Engineer: The target is a DUF4248 domain-containing protein from Bacteroidota, possibly just one domain of it: MKRLEMTPKDVVQITAKSERYGREQIKKIKLHYKKQPHQILTIEEYCQYSGLDYQNILIFLNAHR

The starting binder is an antibody Fv: VH: QVQLVQSGSELKKPGASVRISCKASGYTFTSYAINWVRQAPGQGLEWMGWIITYTGKPTYAQAFTGRFVFSLDTSVNTAYLQINSLEAGDTAVYYCARGTRSRILSLLYWGQGTLVTVSS VL: QSALTQPPSASGSPGQSVTISCTGTSSDIGQVDSVSWYQQHPGSAPKLIIYEVSKRPSGVPDRFSGSKSGNTASLTVSGLQAEDEADYYCSSLDLNTLYVFGGGTKLTVL

Predicted starting complex, target first:
């Protein structure tokens, strides 16, 4: 499926942690990739940073729509 | 009330096929994935995968990517597990299970299980 | 061998507390709070008793509690009753394999 952006709610779906945790994680990873405030964090970037399998994360996120 | 009712036990010979049904009631069938879980006699639980009920798209655990086929008939709110080319090692109880709205893998509702015995 | 390690057995006397461990890796319990615990009596389907580490479904008594630290999740059963004698399985999202169960723990009430 064509999911591009990793959102705080997506982090909650993956980790079962809080939405605050999700926002903080996305901010942290965006800083790691030196992103500007208007740029999104992609699911692929989230997976690369976190050591996660991109295809499994897509399967999991798409199953929870 | 949410209910998952499975078909009855099966006695099969090696090489045959079997199809187990899991009929859902008490909720909107296409809103929740159906998971399949195996338990061999005296053994632990083994997740086989799930099927997304609004698309019919299955996902299989690595060990179950061959002879095992998930399918649906949404007109009768039923999920199916077909096992082809049965082997003695397929002898087990097979459960269908459903997650919560927010968690596909928090298996809140379970069928009663279907025993498949593979014996020559 | 299961990806999540549980002791094969545990025991306690009525009224006491028992804790069952579930040790995984950084690809499962270490990274996610999607740990569940299932109770299974002989001849019956498993029953979800804990999800998301520490949450109880409706109807599960509060003497069942869950926690985790690092790569290890724990189920604590306090005020043990005879009916708690069962097999207990942990499970978690696994970021490499999607989902894994522990090998199970047979809890005996003495």

Where do they meet?

Analyst: Numbering is sequential along each chain, with H: for heavy, L: for light and no prefix for the target. The light chain covers I14 to K17, L52 and N56. The heavy chain reaches Q13 and the stretch from I59 to R65, and both touch F60. All structures and effects here are computed, not measured, and come from how a prediction rates the interface.

Engineer: What happens with R to A at position H:103 and N to D at position L:96?

Analyst: The pair is predicted to be strongly deleterious, so the starting design stays. H:R103 originally hydrogen-bonds to the backbone of V12 and Q13, while the backbone of L:N96 bonds to N56. Alanine cannot replace arginine's reach, and aspartate brings negative charge near D53. Either could matter, but the variant has no reliable placement to examine.

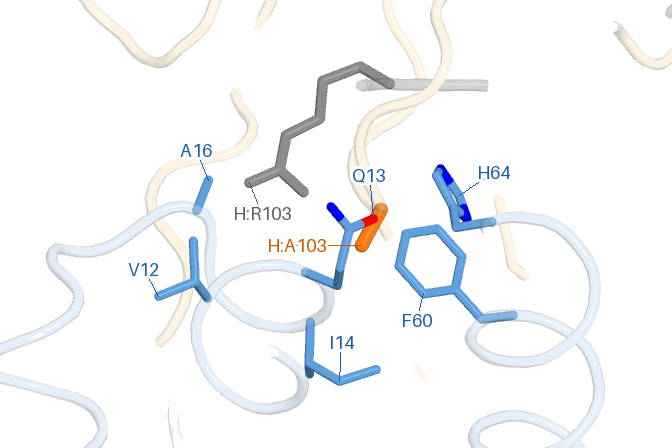
R to A at H:103, overlaid on the earlier pose near V12, Q13 and A16, with the old side chain gray, the new one orange and target residues blue. Only one of the repeated predictions is pictured each time, with dashes for its possible hydrogen bonds; a bond that most other predictions lack is treated as absent in the text.

Engineer: And D to N at position L:33 with N to Q at position L:96?

Analyst: That is predicted to be neutral and is not kept. L:N33 loses the salt bridge to K17 but retains the backbone bond to T15 and contact with A16 and K17. L:Q96 still bonds to N56 and adds a hydrogen bond to the G51 backbone. The salt bridge may be dispensable, or the new bond may offset its loss.

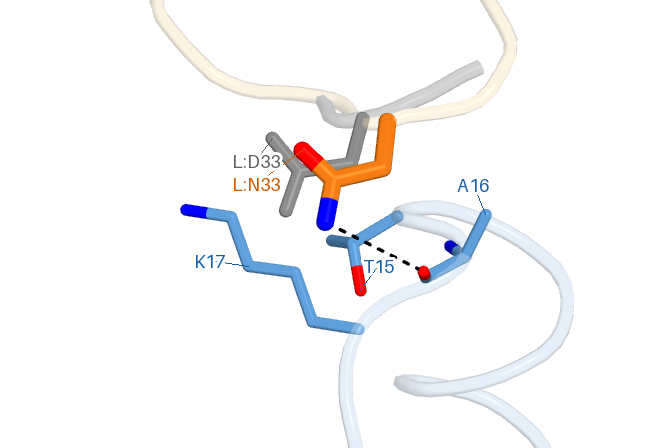
D to N at L:33, beside T15, A16 and K17.

Engineer: What about L to M at both positions L:93 and L:98?

Analyst: The variant comes out level, so the leucines stay. L:M93 rests against I14 and F60 as before, L:M98 adds I59 to its N56 contact, and L:N96 gains a bond to the D53 backbone. Similarly sized hydrophobic side chains seem interchangeable here.

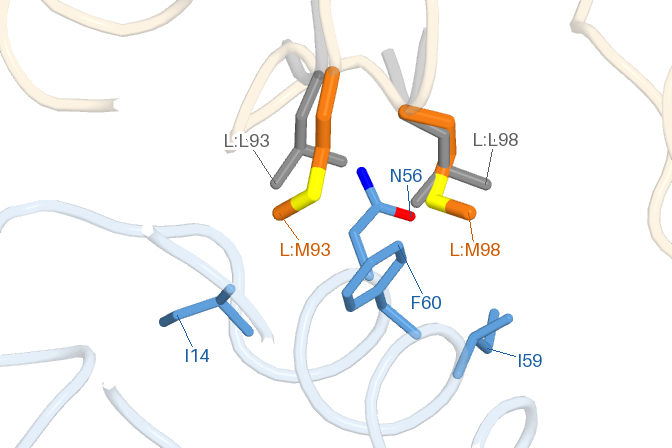
L to M at L:93 and L:98, among I14, N56, I59 and F60.

Engineer: How does S to N at position H:102 fare?

Analyst: It makes no real difference in the prediction and is dropped. Serine and asparagine both only graze Q13 and H64, suggesting that this CDR-H3 side chain has little to engage.

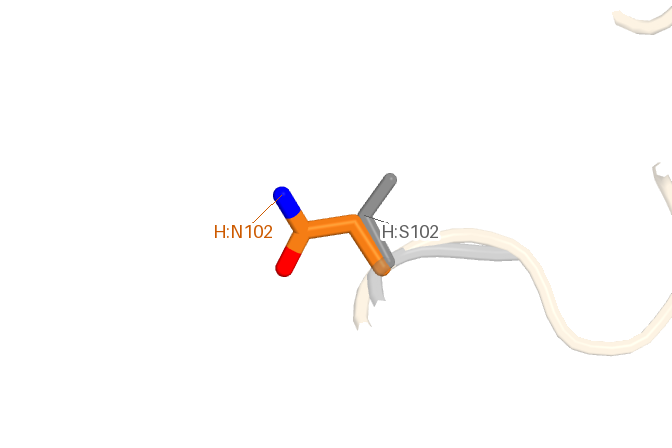
S to N at H:102, with no target residue near enough to show.

Engineer: And S to H at position H:102?

Analyst: This is also predicted to be neutral, and serine remains. The backbone of H:H102 now hydrogen-bonds to Q13, while H:W50 loses contact with F60. The changes may cancel, or both may be minor.

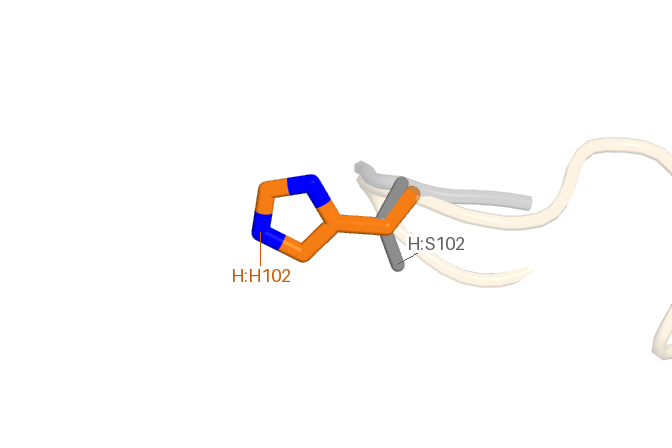
S to H at H:102, with no target residue within drawing range.

Engineer: What does S to A at position H:102 do together with L to A at position L:98?

Analyst: It comes out behind and is set aside. The model cannot place this variant with confidence, so its contacts are unknown. H:102 tolerates other substitutions, which makes the loss of L:L98's bulk against N56 the likelier cause, though the pairing leaves that unproven.

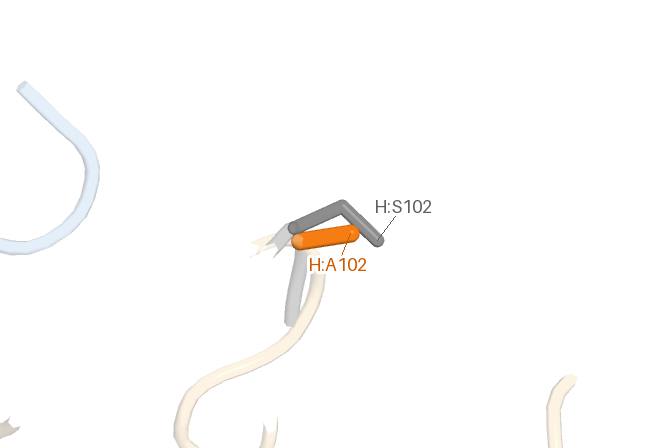
S to A at H:102, shown without target residues because none is close enough.

Engineer: How about I to V at position H:104 with N to K at position L:96?

Analyst: The predicted effect is neutral, and neither is adopted. H:V104 keeps isoleucine's contact and backbone bond with H64, and L:K96 keeps the backbone bond to N56. Bonds made by the main chain can survive a change of side chain, which may explain the tolerance.

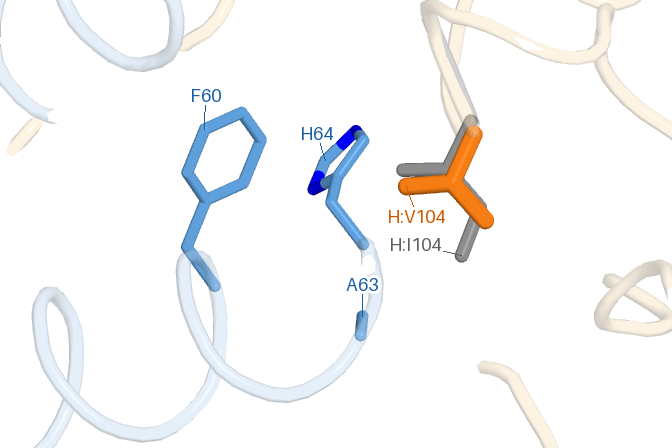
I to V at H:104, next to F60, A63 and H64.

Engineer: And I to F at position H:104 with N to D at position L:96?

Analyst: That comes out far behind and is discarded. No dependable pose shows what becomes of the bonds to H64 and N56, though phenylalanine might crowd H64. Both variants with L:D96 fare badly, while those with glutamine or lysine hold level. Negative charge near D53 is therefore a suspect, but aspartate never appears alone.

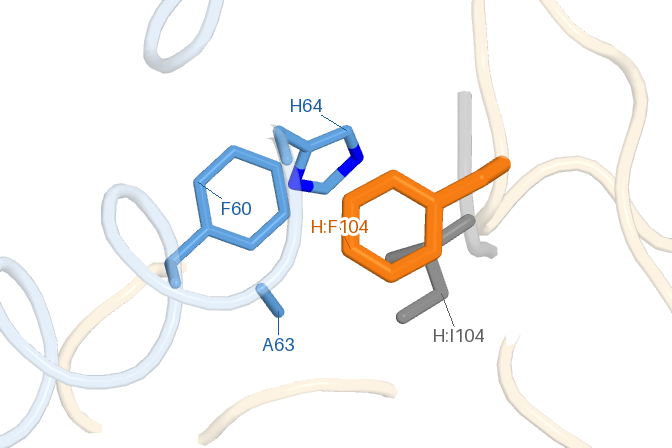
I to F at H:104, superimposed on the earlier pose by F60, A63 and H64.

Engineer: What follows from S to R at position H:102 and V to F at position L:32?

Analyst: The pair is predicted to be beneficial and becomes the best design so far. L:V32 touches only T15, whereas the phenylalanine ring spans I14, T15 and L52. L:L95 also gains a backbone bond to N56. H:R102 bonds to Q13 through its backbone while H:W50 leaves F60, just as in the neutral histidine variant. That points to the ring's hydrophobic coverage as the likelier contributor, without isolating it.

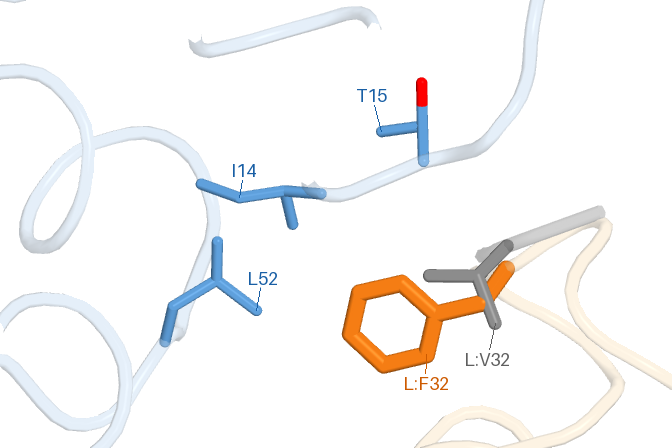
V to F at L:32, against I14, T15 and L52.

Engineer: On that design, what does Q to L at position L:31 do?

Analyst: It is predicted to be deleterious, so glutamine stays. L:Q31 lightly brushes T15, K17, S50 and L52, and leucine brushes only K17 and L52. Such faint contacts explain little, although a polar side chain may suit this edge better.

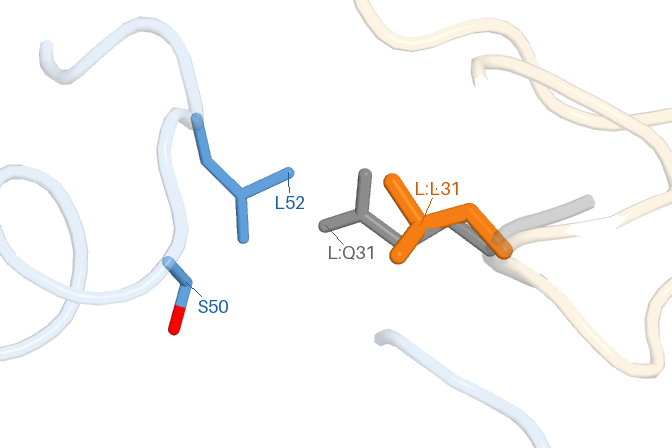
Q to L at L:31, near S50 and L52.

Engineer: And A to V at position H:33 with S to K at position L:34?

Analyst: This variant comes out ahead, and both substitutions join the best design so far. L:S34 only skims T15 and A16, but lysine lies along I14, T15 and A16 and hydrogen-bonds to the Q13 backbone. Its long chain and amine plausibly suit the exposed carbonyls at a helix end. H:V33 makes a faint new contact with A63, and H:Y54 gains a bond to that residue's backbone. Meanwhile, H:R103 loses its bond to Q13 and H:I104 its bond to H64. Lysine looks like the main contributor, but the pair cannot be separated.

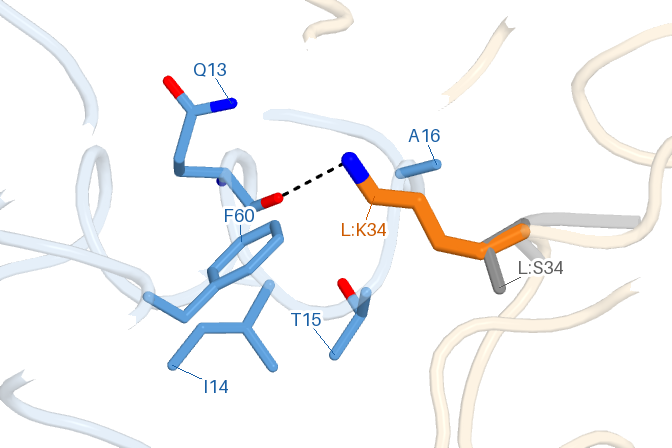
S to K at L:34, alongside Q13, I14, T15 and A16.

Engineer: What about D to G at position L:33?

Analyst: Glycine comes out behind, and aspartate is retained. The backbone bond to T15 survives, but the salt bridge and the contacts with A16 and K17 disappear. L:F32 also loses T15 and L:K34 loses I14, although L:Q31 gains L52. Since the earlier asparagine variant holds level without the charge, lost packing or a looser CDR-L1 may matter more than the salt bridge.

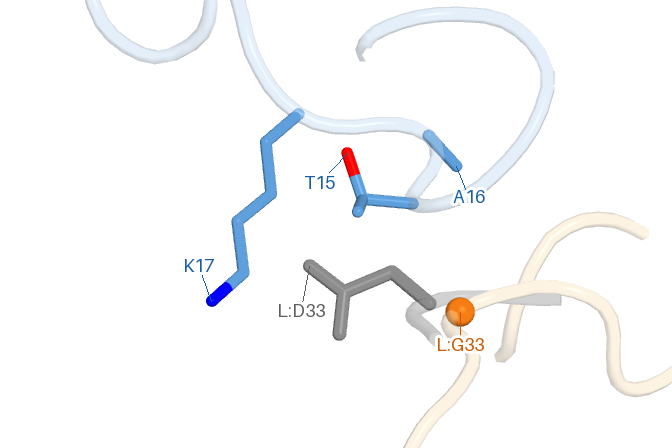
D to G at L:33, facing T15, A16 and K17.

Engineer: How do W to M at position H:50 and Y to I at position H:54 fare?

Analyst: Together they are predicted to be deleterious, so both aromatics stay. H:M50 manages only glancing contact with I59 and A63. H:I54 has no lasting contact, giving up tyrosine's bond to the A63 backbone and its packing against R65. H:R102 gains a backbone bond to H64, apparently too little to compensate. CDR-H2 seems to need large rings to reach this surface, though either substitution could account for the drop.

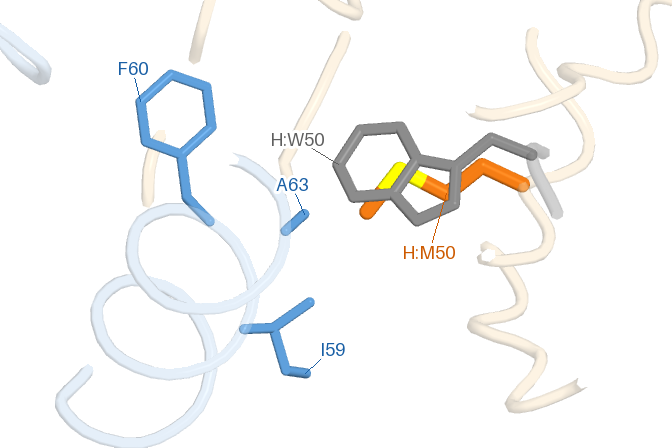
W to M at H:50, opposite I59, F60 and A63.

Engineer: And I to S at position H:104?

Analyst: It falls far behind in the prediction and is rejected. Isoleucine sits against A63 and H64, whereas serine hydrogen-bonds to H64 but leaves A63. H:W50 picks up H64, yet H:Y54 loses A63 and R65, and L:N96 loses its bond to N56. With valine tolerated earlier, I infer that branched hydrophobic bulk here steadies the wider interface in a way a polar bond cannot.

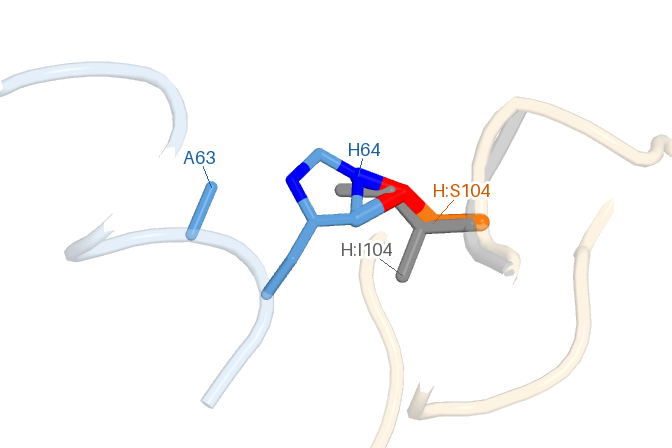
I to S at H:104, beside A63 and H64.

Engineer: What does L to T at position L:95 do?

Analyst: It is predicted to be strongly beneficial and is carried forward. Threonine gives up leucine's contact with I57 but keeps L52 and the backbone bond to N56, and it adds a hydrogen bond to the D53 backbone. Its methyl group and hydroxyl probably suit a spot where hydrophobic surface adjoins exposed loop backbone.

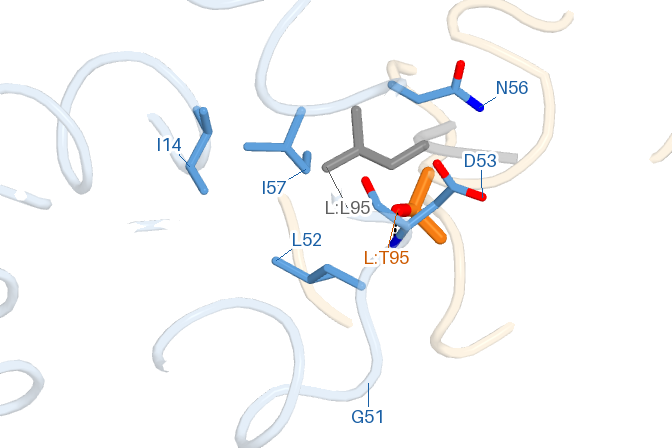
L to T at L:95, surrounded by I14, L52, D53, N56 and I57.

Engineer: Which design is best overall?

Analyst: That one, carrying H:V33, H:R102, L:F32, L:K34 and L:T95. It comes out far ahead of the start, with a confidently modelled interface, although real binding is unknown.

Its sequence is: VH: QVQLVQSGSELKKPGASVRISCKASGYTFTSYVINWVRQAPGQGLEWMGWIITYTGKPTYAQAFTGRFVFSLDTSVNTAYLQINSLEAGDTAVYYCARGTRRRILSLLYWGQGTLVTVSS VL: QSALTQPPSASGSPGQSVTISCTGTSSDIGQFDKVSWYQQHPGSAPKLIIYEVSKRPSGVPDRFSGSKSGNTASLTVSGLQAEDEADYYCSSLDTNTLYVFGGGTKLTVL

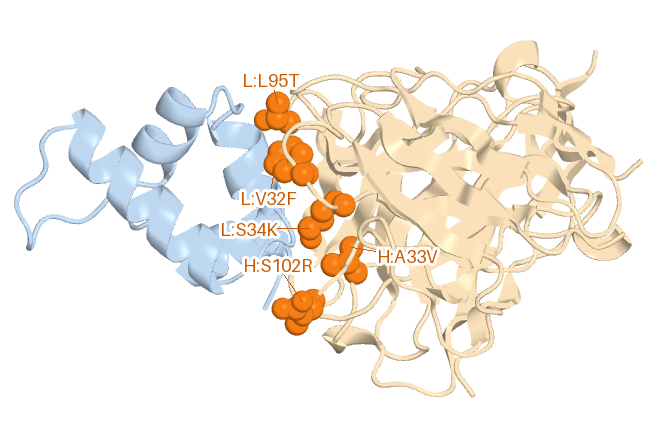
The final complex, with the target pale blue, the binder pale orange and side chains that differ from the start as orange spheres.

Engineer: So what does this target want from a binder?

Analyst: The predictions favor hydrophobic cover over I14, L52, F60 and A63, combined with hydrogen bonds to exposed target backbone. On the light chain, that means an aromatic at L:32, lysine at L:34 reaching Q13, and threonine at L:95 reaching D53. Aspartate or asparagine suits L:33, and leucine or methionine suits L:93 and L:98. On the heavy chain, they favor aromatics at H:50 and H:54 and a branched hydrophobic residue at H:104, while H:102 is permissive.

They disfavor serine at H:104, glycine at L:33 and leucine at L:31. Aspartate at L:96, phenylalanine at H:104 and alanine at H:103 or L:98 also look worth avoiding, though that evidence comes only from paired substitutions.